# A helical minibinder against RuvA

The target was RuvA from Actinomycetaceae, a subunit of the Holliday junction branch migration complex. The site lay mainly on helices near its C-terminus, where small and hydrophobic residues were bordered by arginines.

Target sequence: MIASIRGTVSRITTTFAVVEVGGWGVKVFATPDTLSRLREGAEAFLYTSLVASRDDLPSLYGFSEADERDVYEIMQTVSGIGAKVALTLLSVHTPNALRAAVQSKDEAALTRVPGIGKKSAQRIILELGNKLGPAPVAAGEAASPEADPSAVVAGLVGLGWKESDAVAAYEEARTQIPQGTVAQLLRASLQVLGARR

Starting binder, 78 residues: SNFISPAARRALVRGAPRARLEGMEEVLSLMIEQVEEMLADPELDEDDRRYYRRLKTEIRMFRREVREERRRRAAAAQ

The predicted pose of the binder on its target:
């Protein structure tokens, strides 16, 4: 129905963001990881799934990647797995972690998810089987294609660096290795900050 | 050094949104790995080695607090 949304983020909460489109503020529920990648006042693009139940108002769910949205929808084909539980599954596990858990029949990984008991985990494993398909071919090989600057800066600030120094170190690292993995950017950032001591 | 006080670190962790805590745990784990690789370099000078050993300890303490807060919130949601 609604496959994507693009607009300016006007509000971010712990469970949803508001995306402004053509004078409308659209509430978009998302995982913590997806919400952490958004910034108030900036433009965002999210892949979406509109979920409606017979007695509830429609709710729009947003994802950083198309594969994540597709896995979200496939998870809801399992009896007893609704919109909120499927979002919670993706809040705990990446799409590839879910693929691995289903393929290896790892009930323990699934039961760690709030709202998933042993019987639900067994049903997920049984009913999904190979329905999740192979992992999509990632652009940029094994390296993370996009570092999460807010998490990196927050980590550095939590260790005691001023936010301005943490931001500057991260930006210098990005200049040195523009296509670097999160690990490579973190190492370079720590080296920049260590040299400034 | 200017490492954050334990009380201030606890307040920062307890006040952080869930999304922030999850990203921070991942980042802190990667930082530990990177610092361990730097410390494994035999060419690292003694002053840098001492500094990165201290930094590793601080990162591990911070990650422990993030993990504990995430566990506490997960238990409260159950």
């Amino acid at each position: 129905m609604i496959a994507s949304i693009r607009g300016t983020v006007s509000r971010i909460t712990t469970t949803f963001a508001v995306v402004e489109v053509g004078g409308w503020g659209v509430k978009v529920f998302a995982t913590p990881d997806t919400l952490s990648r958004l910034r108030e006042g900036a433009e965002a693009f999210l892949y979406t799934s509109l979920v409606a139940s017979r007695d509830d108002l429609p709710s729009l769910y947003g994802f950083s990647e198309a594969d994540e949205r597709d896995v979200y929808e496939i998870m809801q084909t399992v009896s007893g797995i609704g919109a909120k539980v499927a979002l919670t599954l993706l809040s705990v596990h990446t799409p590839n972690a879910l693929r691995a858990a289903v393929q290896s029949k790892d009930e323990a990984a699934l039961t760690r998810v709030p709202g998933i008991g042993k019987k639900s985990a067994q049903r997920i494993i049984l009913e999904l089987g190979n329905k999740l398909g192979p992992a999509p071919v990632a652009a940029g090989e094994a390296a993370s294609p996009e570092a999460d600057p807010s998490a990196v800066v927050a980590g550095l600030v939590g260790l005691g660096w001023k936010e301005s120094d943490a931001v500057a170190a991260y930006e210098e690292a990005r200049t040195q290795i523009p296509q670097g993995t999160v690990a490579q950017l973190l190492r370079a950032s720590l080296q920049v900050l260590g040299a400034r001591r | 050094s200017n490492f954050i006080s334990p009380a201030a670190r606890r307040a920062l962790v307890r006040g952080a949104p869930r999304a922030r805590l999850e990203g921070m745990e991942e980042v802190l784990s990667l930082m530990i790995e990177q610092v361990e690789e730097m410390l494994a370099d035999p060419e690292l000078d003694e002053d840098d080695r001492r500094y990165y050993r201290r930094l590793k300890t601080e990162i591990r303490m911070f990650r422990r607090e993030v993990r504990e807060e995430r566990r506490r919130r997960a238990a409260a949601a159950q």

All structures and binding changes described here were predicted by computation, and none was observed experimentally. Each trial mutated the template, meaning the best design up to that point.

## The hydrophobic core and its borders

The first trial combined I to V at position 59 with F to Q at position 62, and binding probably deteriorated sharply. On binder helix 3, both original residues had rested against target L159, with F62 also covering G155 and G158. The variant could not be placed reliably, perhaps because smaller or polar side chains left this nonpolar surface uncovered.

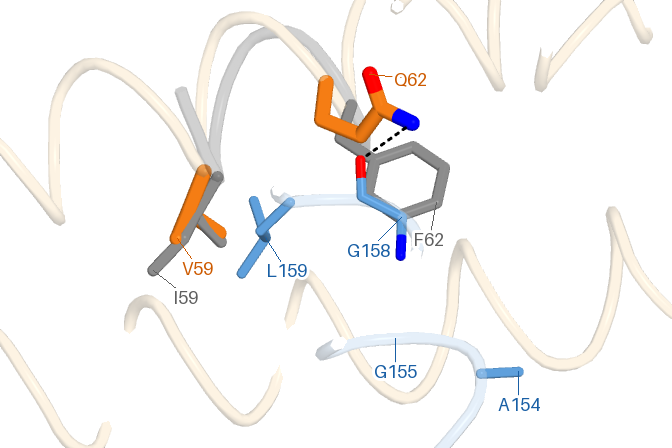
I to V at position 59 and F to Q at position 62 near target G155, G158 and L159, with old side chains gray, new ones orange and target residues blue. Dashes in these pictures mark polar contacts in a single prediction; the description keeps to bonds found in a majority of the models.

M to V at position 31 presumably made the binder far inferior to the template. From helix 2, M31 had reached target L156, L186 and L190. No dependable complex emerged, suggesting that short, branched valine could not span these leucines.

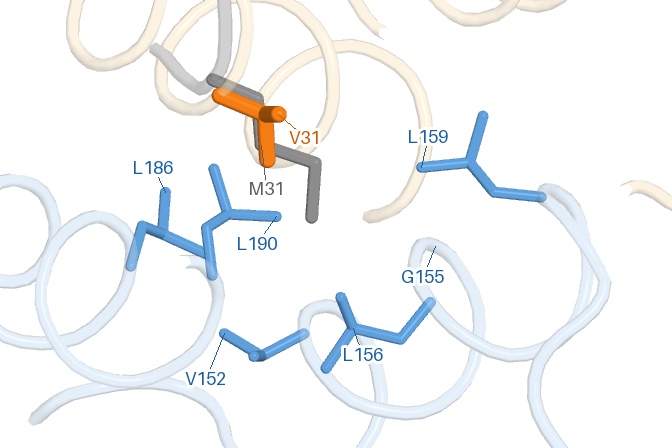
M to V at position 31, overlaid near target L156, L186 and L190.

R to F at position 20, with Y to E at position 51, greatly reduced predicted affinity. Binder R20 had touched target A154, while Y51 lay against target G194 and R197. Losing the tyrosine's flat surface or adding a rigid ring at 20 could have been responsible, but the variant's placement was too uncertain to tell.

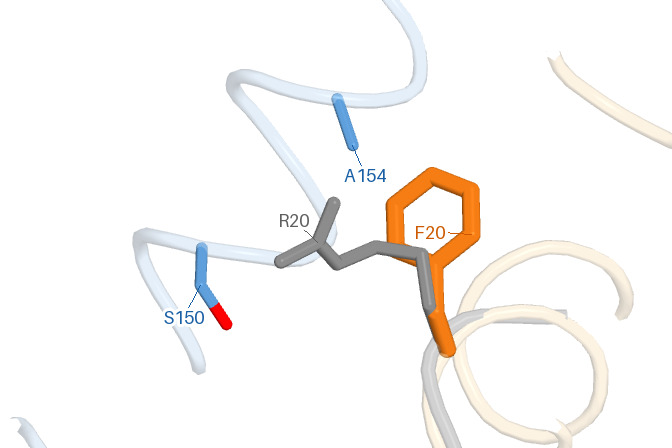
R to F at position 20, overlaid near target S150 and A154.

For L to F at position 30, binding probably weakened severely. Binder L30 had nestled against target V182 and L186. Phenylalanine was also hydrophobic but gave no credible binding arrangement, so its ring may have been too bulky.

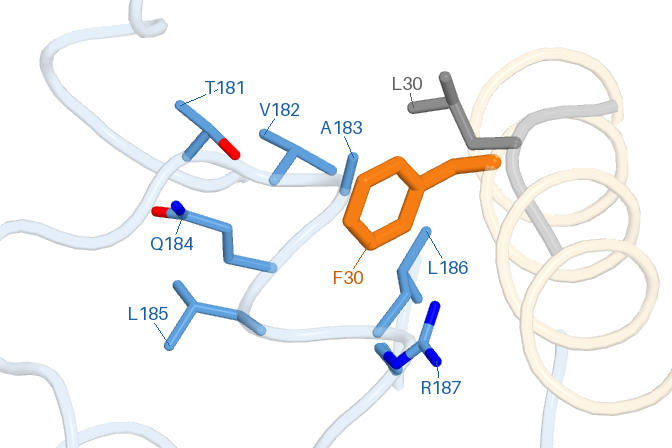
L to F at position 30, overlaid near target V182 and L186.

V to I at position 27, with Q to Y at position 34, presumably left the binder well below the template. Binder V27 had fitted against target A151, V152 and L186, and Q34 had hydrogen-bonded to target R187. Either enlargement might have crowded the interface, though no reliable structure showed this. The starting design remained the template.

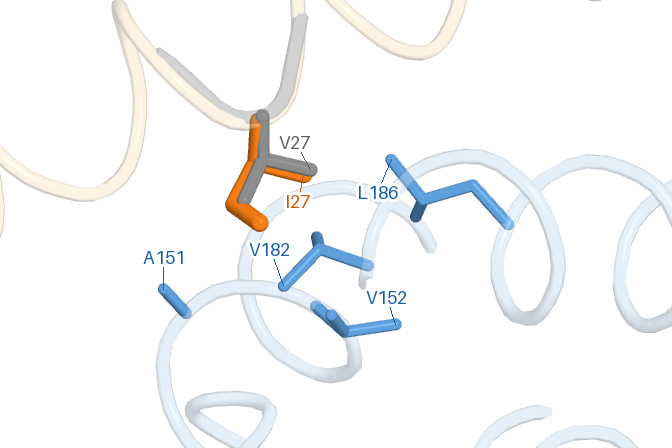
V to I at position 27, overlaid near target A151, V152 and L186.

## The rim along the binder's N-terminal half

I to M at position 4, with E to R at position 26, enhanced predicted affinity, and the pair entered the template. In the binder's opening loop, residue 4 moved from target L159 to G158. Residue 26, previously without a steady partner, now grazed target E146, while binder R20 loosened from target A154. A positive charge may have suited the acidic target loop, but neither mutation was tested alone.

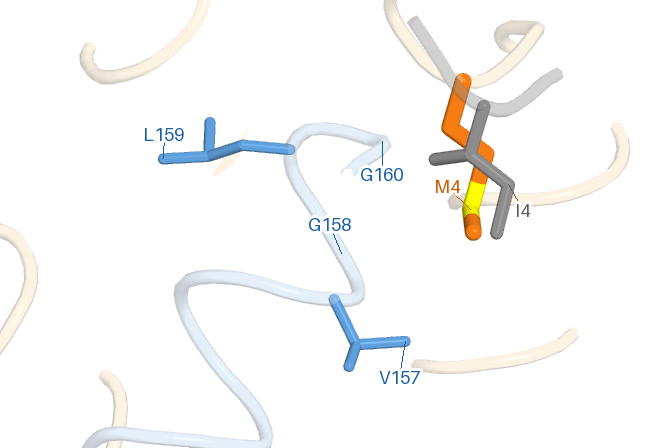
I to M at position 4, near target G158 and L159.

For R to K at position 20, binding probably persisted unchanged, and the template was kept. The arginine had only brushed target S150, A151 and A154, and lysine brushed S150 alone, so little seemed at stake.

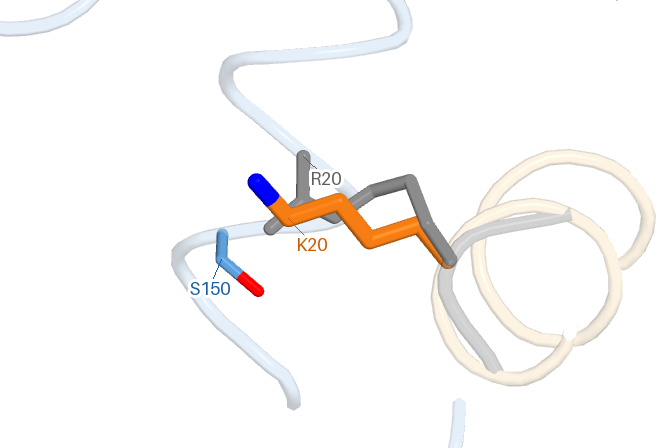
R to K at position 20, near target S150.

G to D at position 23 presumably left the binder on par with the template, which stayed. Aspartate pressed on target A151, which glycine had merely skimmed, but approached the like-charged target D148. The binder shifted and its M24 left target A154, so gains and losses may have cancelled.

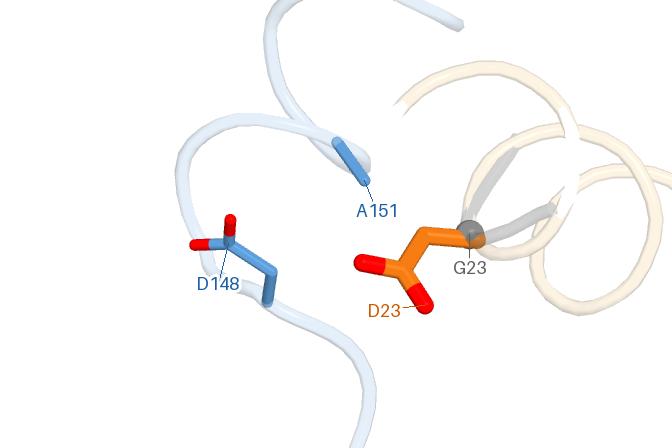
G to D at position 23, near target D148 and A151.

L to Y at position 12 enhanced computed affinity and was carried forward. From helix 1, leucine had hardly reached target A154 and G158. Tyrosine lay against target V157 and G158 and hydrogen-bonded to the backbone of A154, while binder R20 and M24 gained contact with target A154 and G155, respectively. A longer side chain with a hydroxyl tip apparently suited a surface whose small residues left the backbone accessible.

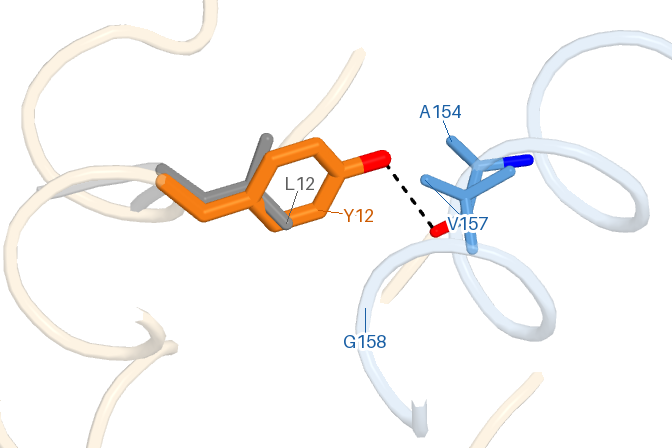
L to Y at position 12, near target A154, V157 and G158.

For A to R at position 19, binding probably stayed much the same, so the mutation was dropped. Alanine had no steady partner, whereas arginine formed a salt bridge with target E65. Such peripheral ion pairs compete with water, which may explain the lack of benefit.

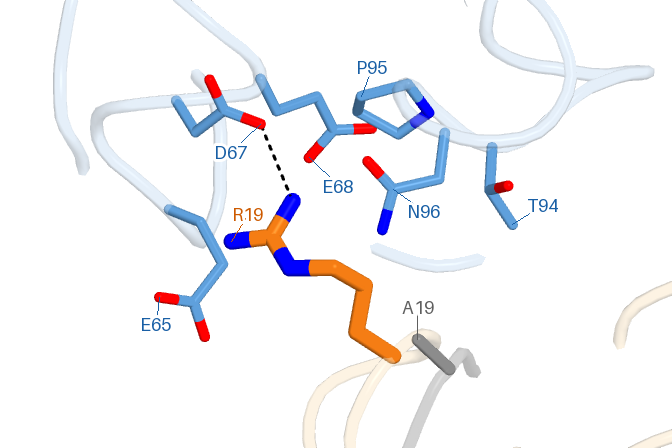
A to R at position 19, near target E65.

R to Q at position 18, with A to W at position 77, presumably matched the template and did not replace it. Neither position engaged the target steadily before or after. Binder S1 lost contact with target W161, and binder Q34 its hydrogen bond to target R187, at no evident cost.

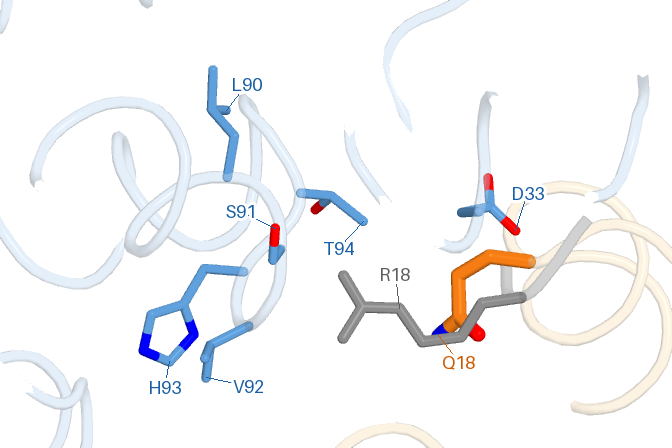
R to Q at position 18, with target S91, V92 and H93 nearby.

## The flank around target R187 and L190

R to L at position 14, with Q to E at position 34, was neutral for predicted affinity and was not retained. Position 14 stayed out of contact. Glutamate kept the packing against target A183 and R187 and turned the hydrogen bond into a salt bridge, while binder S1 left target W161. Similar reach seemed to matter more than charge.

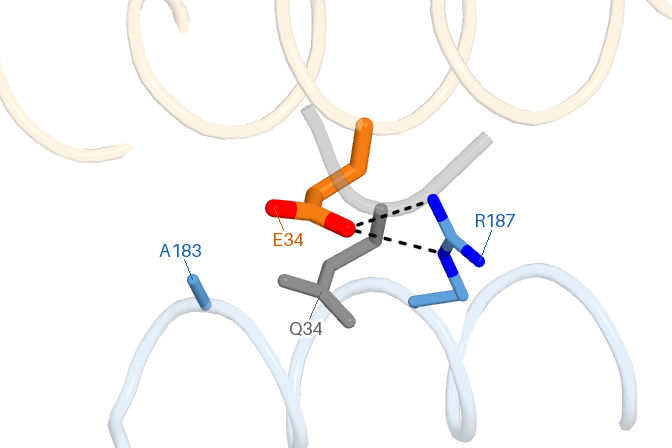
Q to E at position 34, near target A183 and R187.

For F to M at position 3, with Y to N at position 52, binding probably deteriorated greatly. Binder F3 had only grazed target L159, and Y52 target L190, Q191 and G194. Such light contacts did not explain why the complex became uncertain; the rings may have supported the binder's fold.

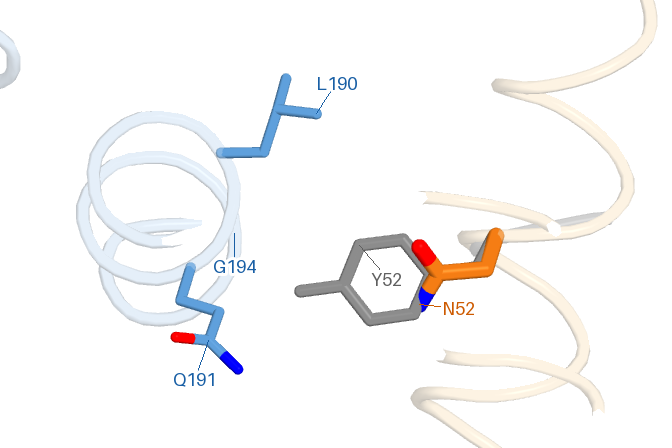
Y to N at position 52, overlaid near target L190, Q191 and G194.

Q to N at position 34, with Y to R at position 52, presumably made the binder much poorer than the template. No trustworthy arrangement was found. Asparagine may have fallen short of target R187, and arginine replaced a lightly touching ring with positive charge near an already basic helix.

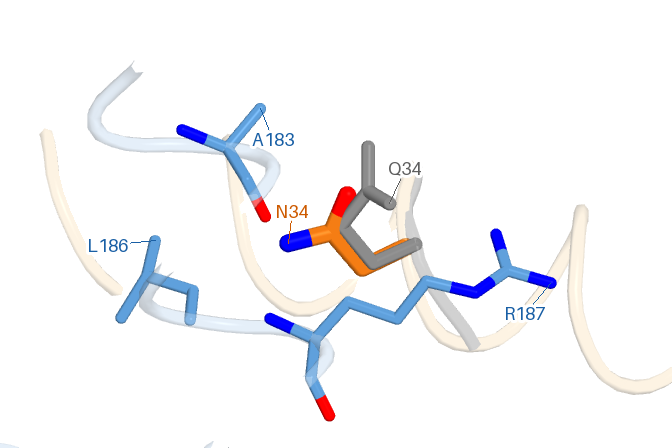
Q to N at position 34, overlaid near target A183 and R187.

## The outer positions and helix 3

A to D at position 19 was neutral for modelled affinity, leaving the template in place. Like alanine, aspartate found no steady partner, and the binder's S1 contact and Q34 hydrogen bond again lapsed. Position 19 thus seemed indifferent to charge.

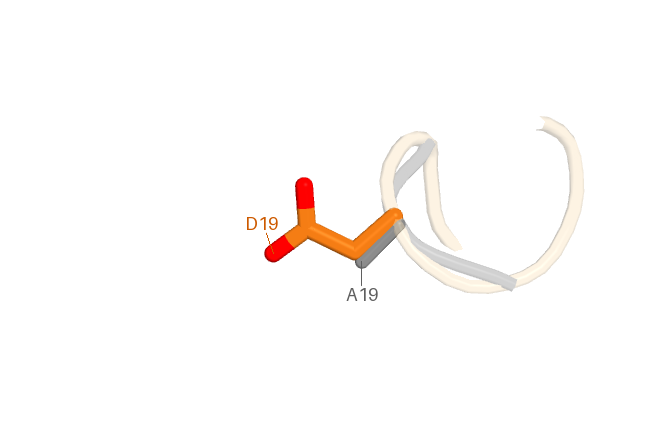
A to D at position 19, with no target residue close enough to draw.

For L to Q at position 55, with E to S at position 69, binding probably fell steeply. Binder L55 had lightly touched target L159 and L190, whereas E69 had no steady partner. The variant could not be positioned with confidence, possibly because a polar amide disturbed the hydrophobic core's edge.

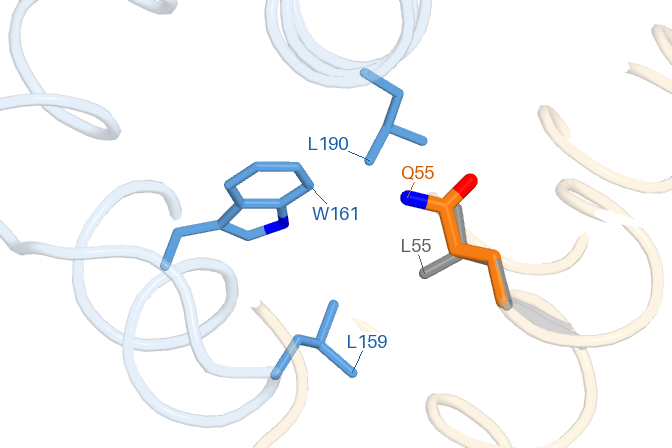
L to Q at position 55, overlaid near target L159, W161 and L190.

## The patch around target A154

R to M at position 20, with M to L at position 24, presumably made the binder superior to the template, and both were adopted. Residue 20 extended its packing from target A154 to S150 and A151. Residue 24 kept target A154 but gave up G155, which binder M31 picked up. Flexible, uncharged methionine plausibly suited these small residues, although the credit could not be divided.

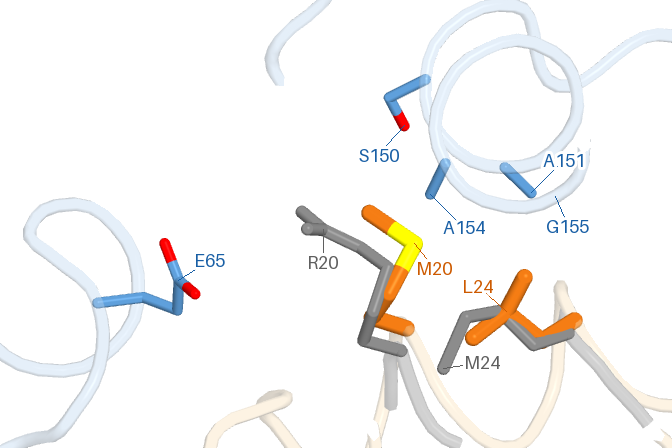
R to M at position 20 and M to L at position 24, near target S150, A151, A154 and G155.

## What the target wants from a binder

That variant was the best overall, predicted to bind far better than the start through a confidently modelled interface. It carried the new residues M4, Y12, M20, L24 and R26.

Final binder: SNFMSPAARRAYVRGAPRAMLEGLERVLSLMIEQVEEMLADPELDEDDRRYYRRLKTEIRMFRREVREERRRRAAAAQ

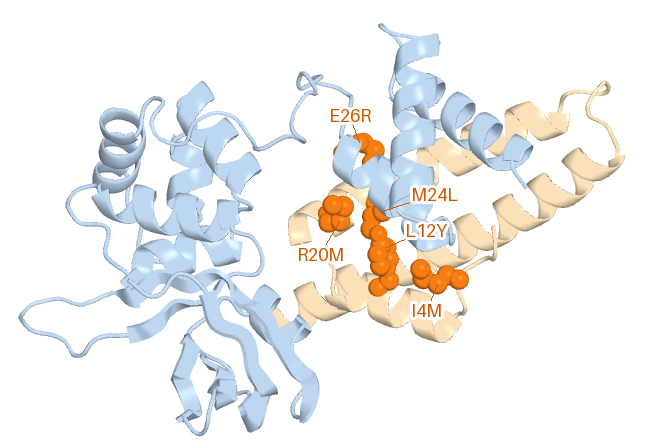
The final complex, with the target pale blue, the binder pale orange and changed side chains as orange spheres.

The predictions favored a closely fitted hydrophobic core: binder V27 and L30 against target L186, a long M31 among the target's leucines, and I59 and F62 over target L159. At the rim, they favored tyrosine at 12, bonded to the target backbone, and, in paired changes, nonpolar residues at 4, 20 and 24 and arginine at 26, which finally paired with target D148. Binder Q34, E37 and M38 met target R187, while D48 and Y51 met target R197. Position 34 accepted glutamine or glutamate.

The predictions argued against short, branched valine at 31 and a ring at 30. Less certainly, because the mutations came in pairs, they disfavored enlarging 27, resizing 34, making 55 polar or removing the aromatics at 3, 51, 52 and 62. Extra peripheral charge at 19 or 23 brought no predicted gain.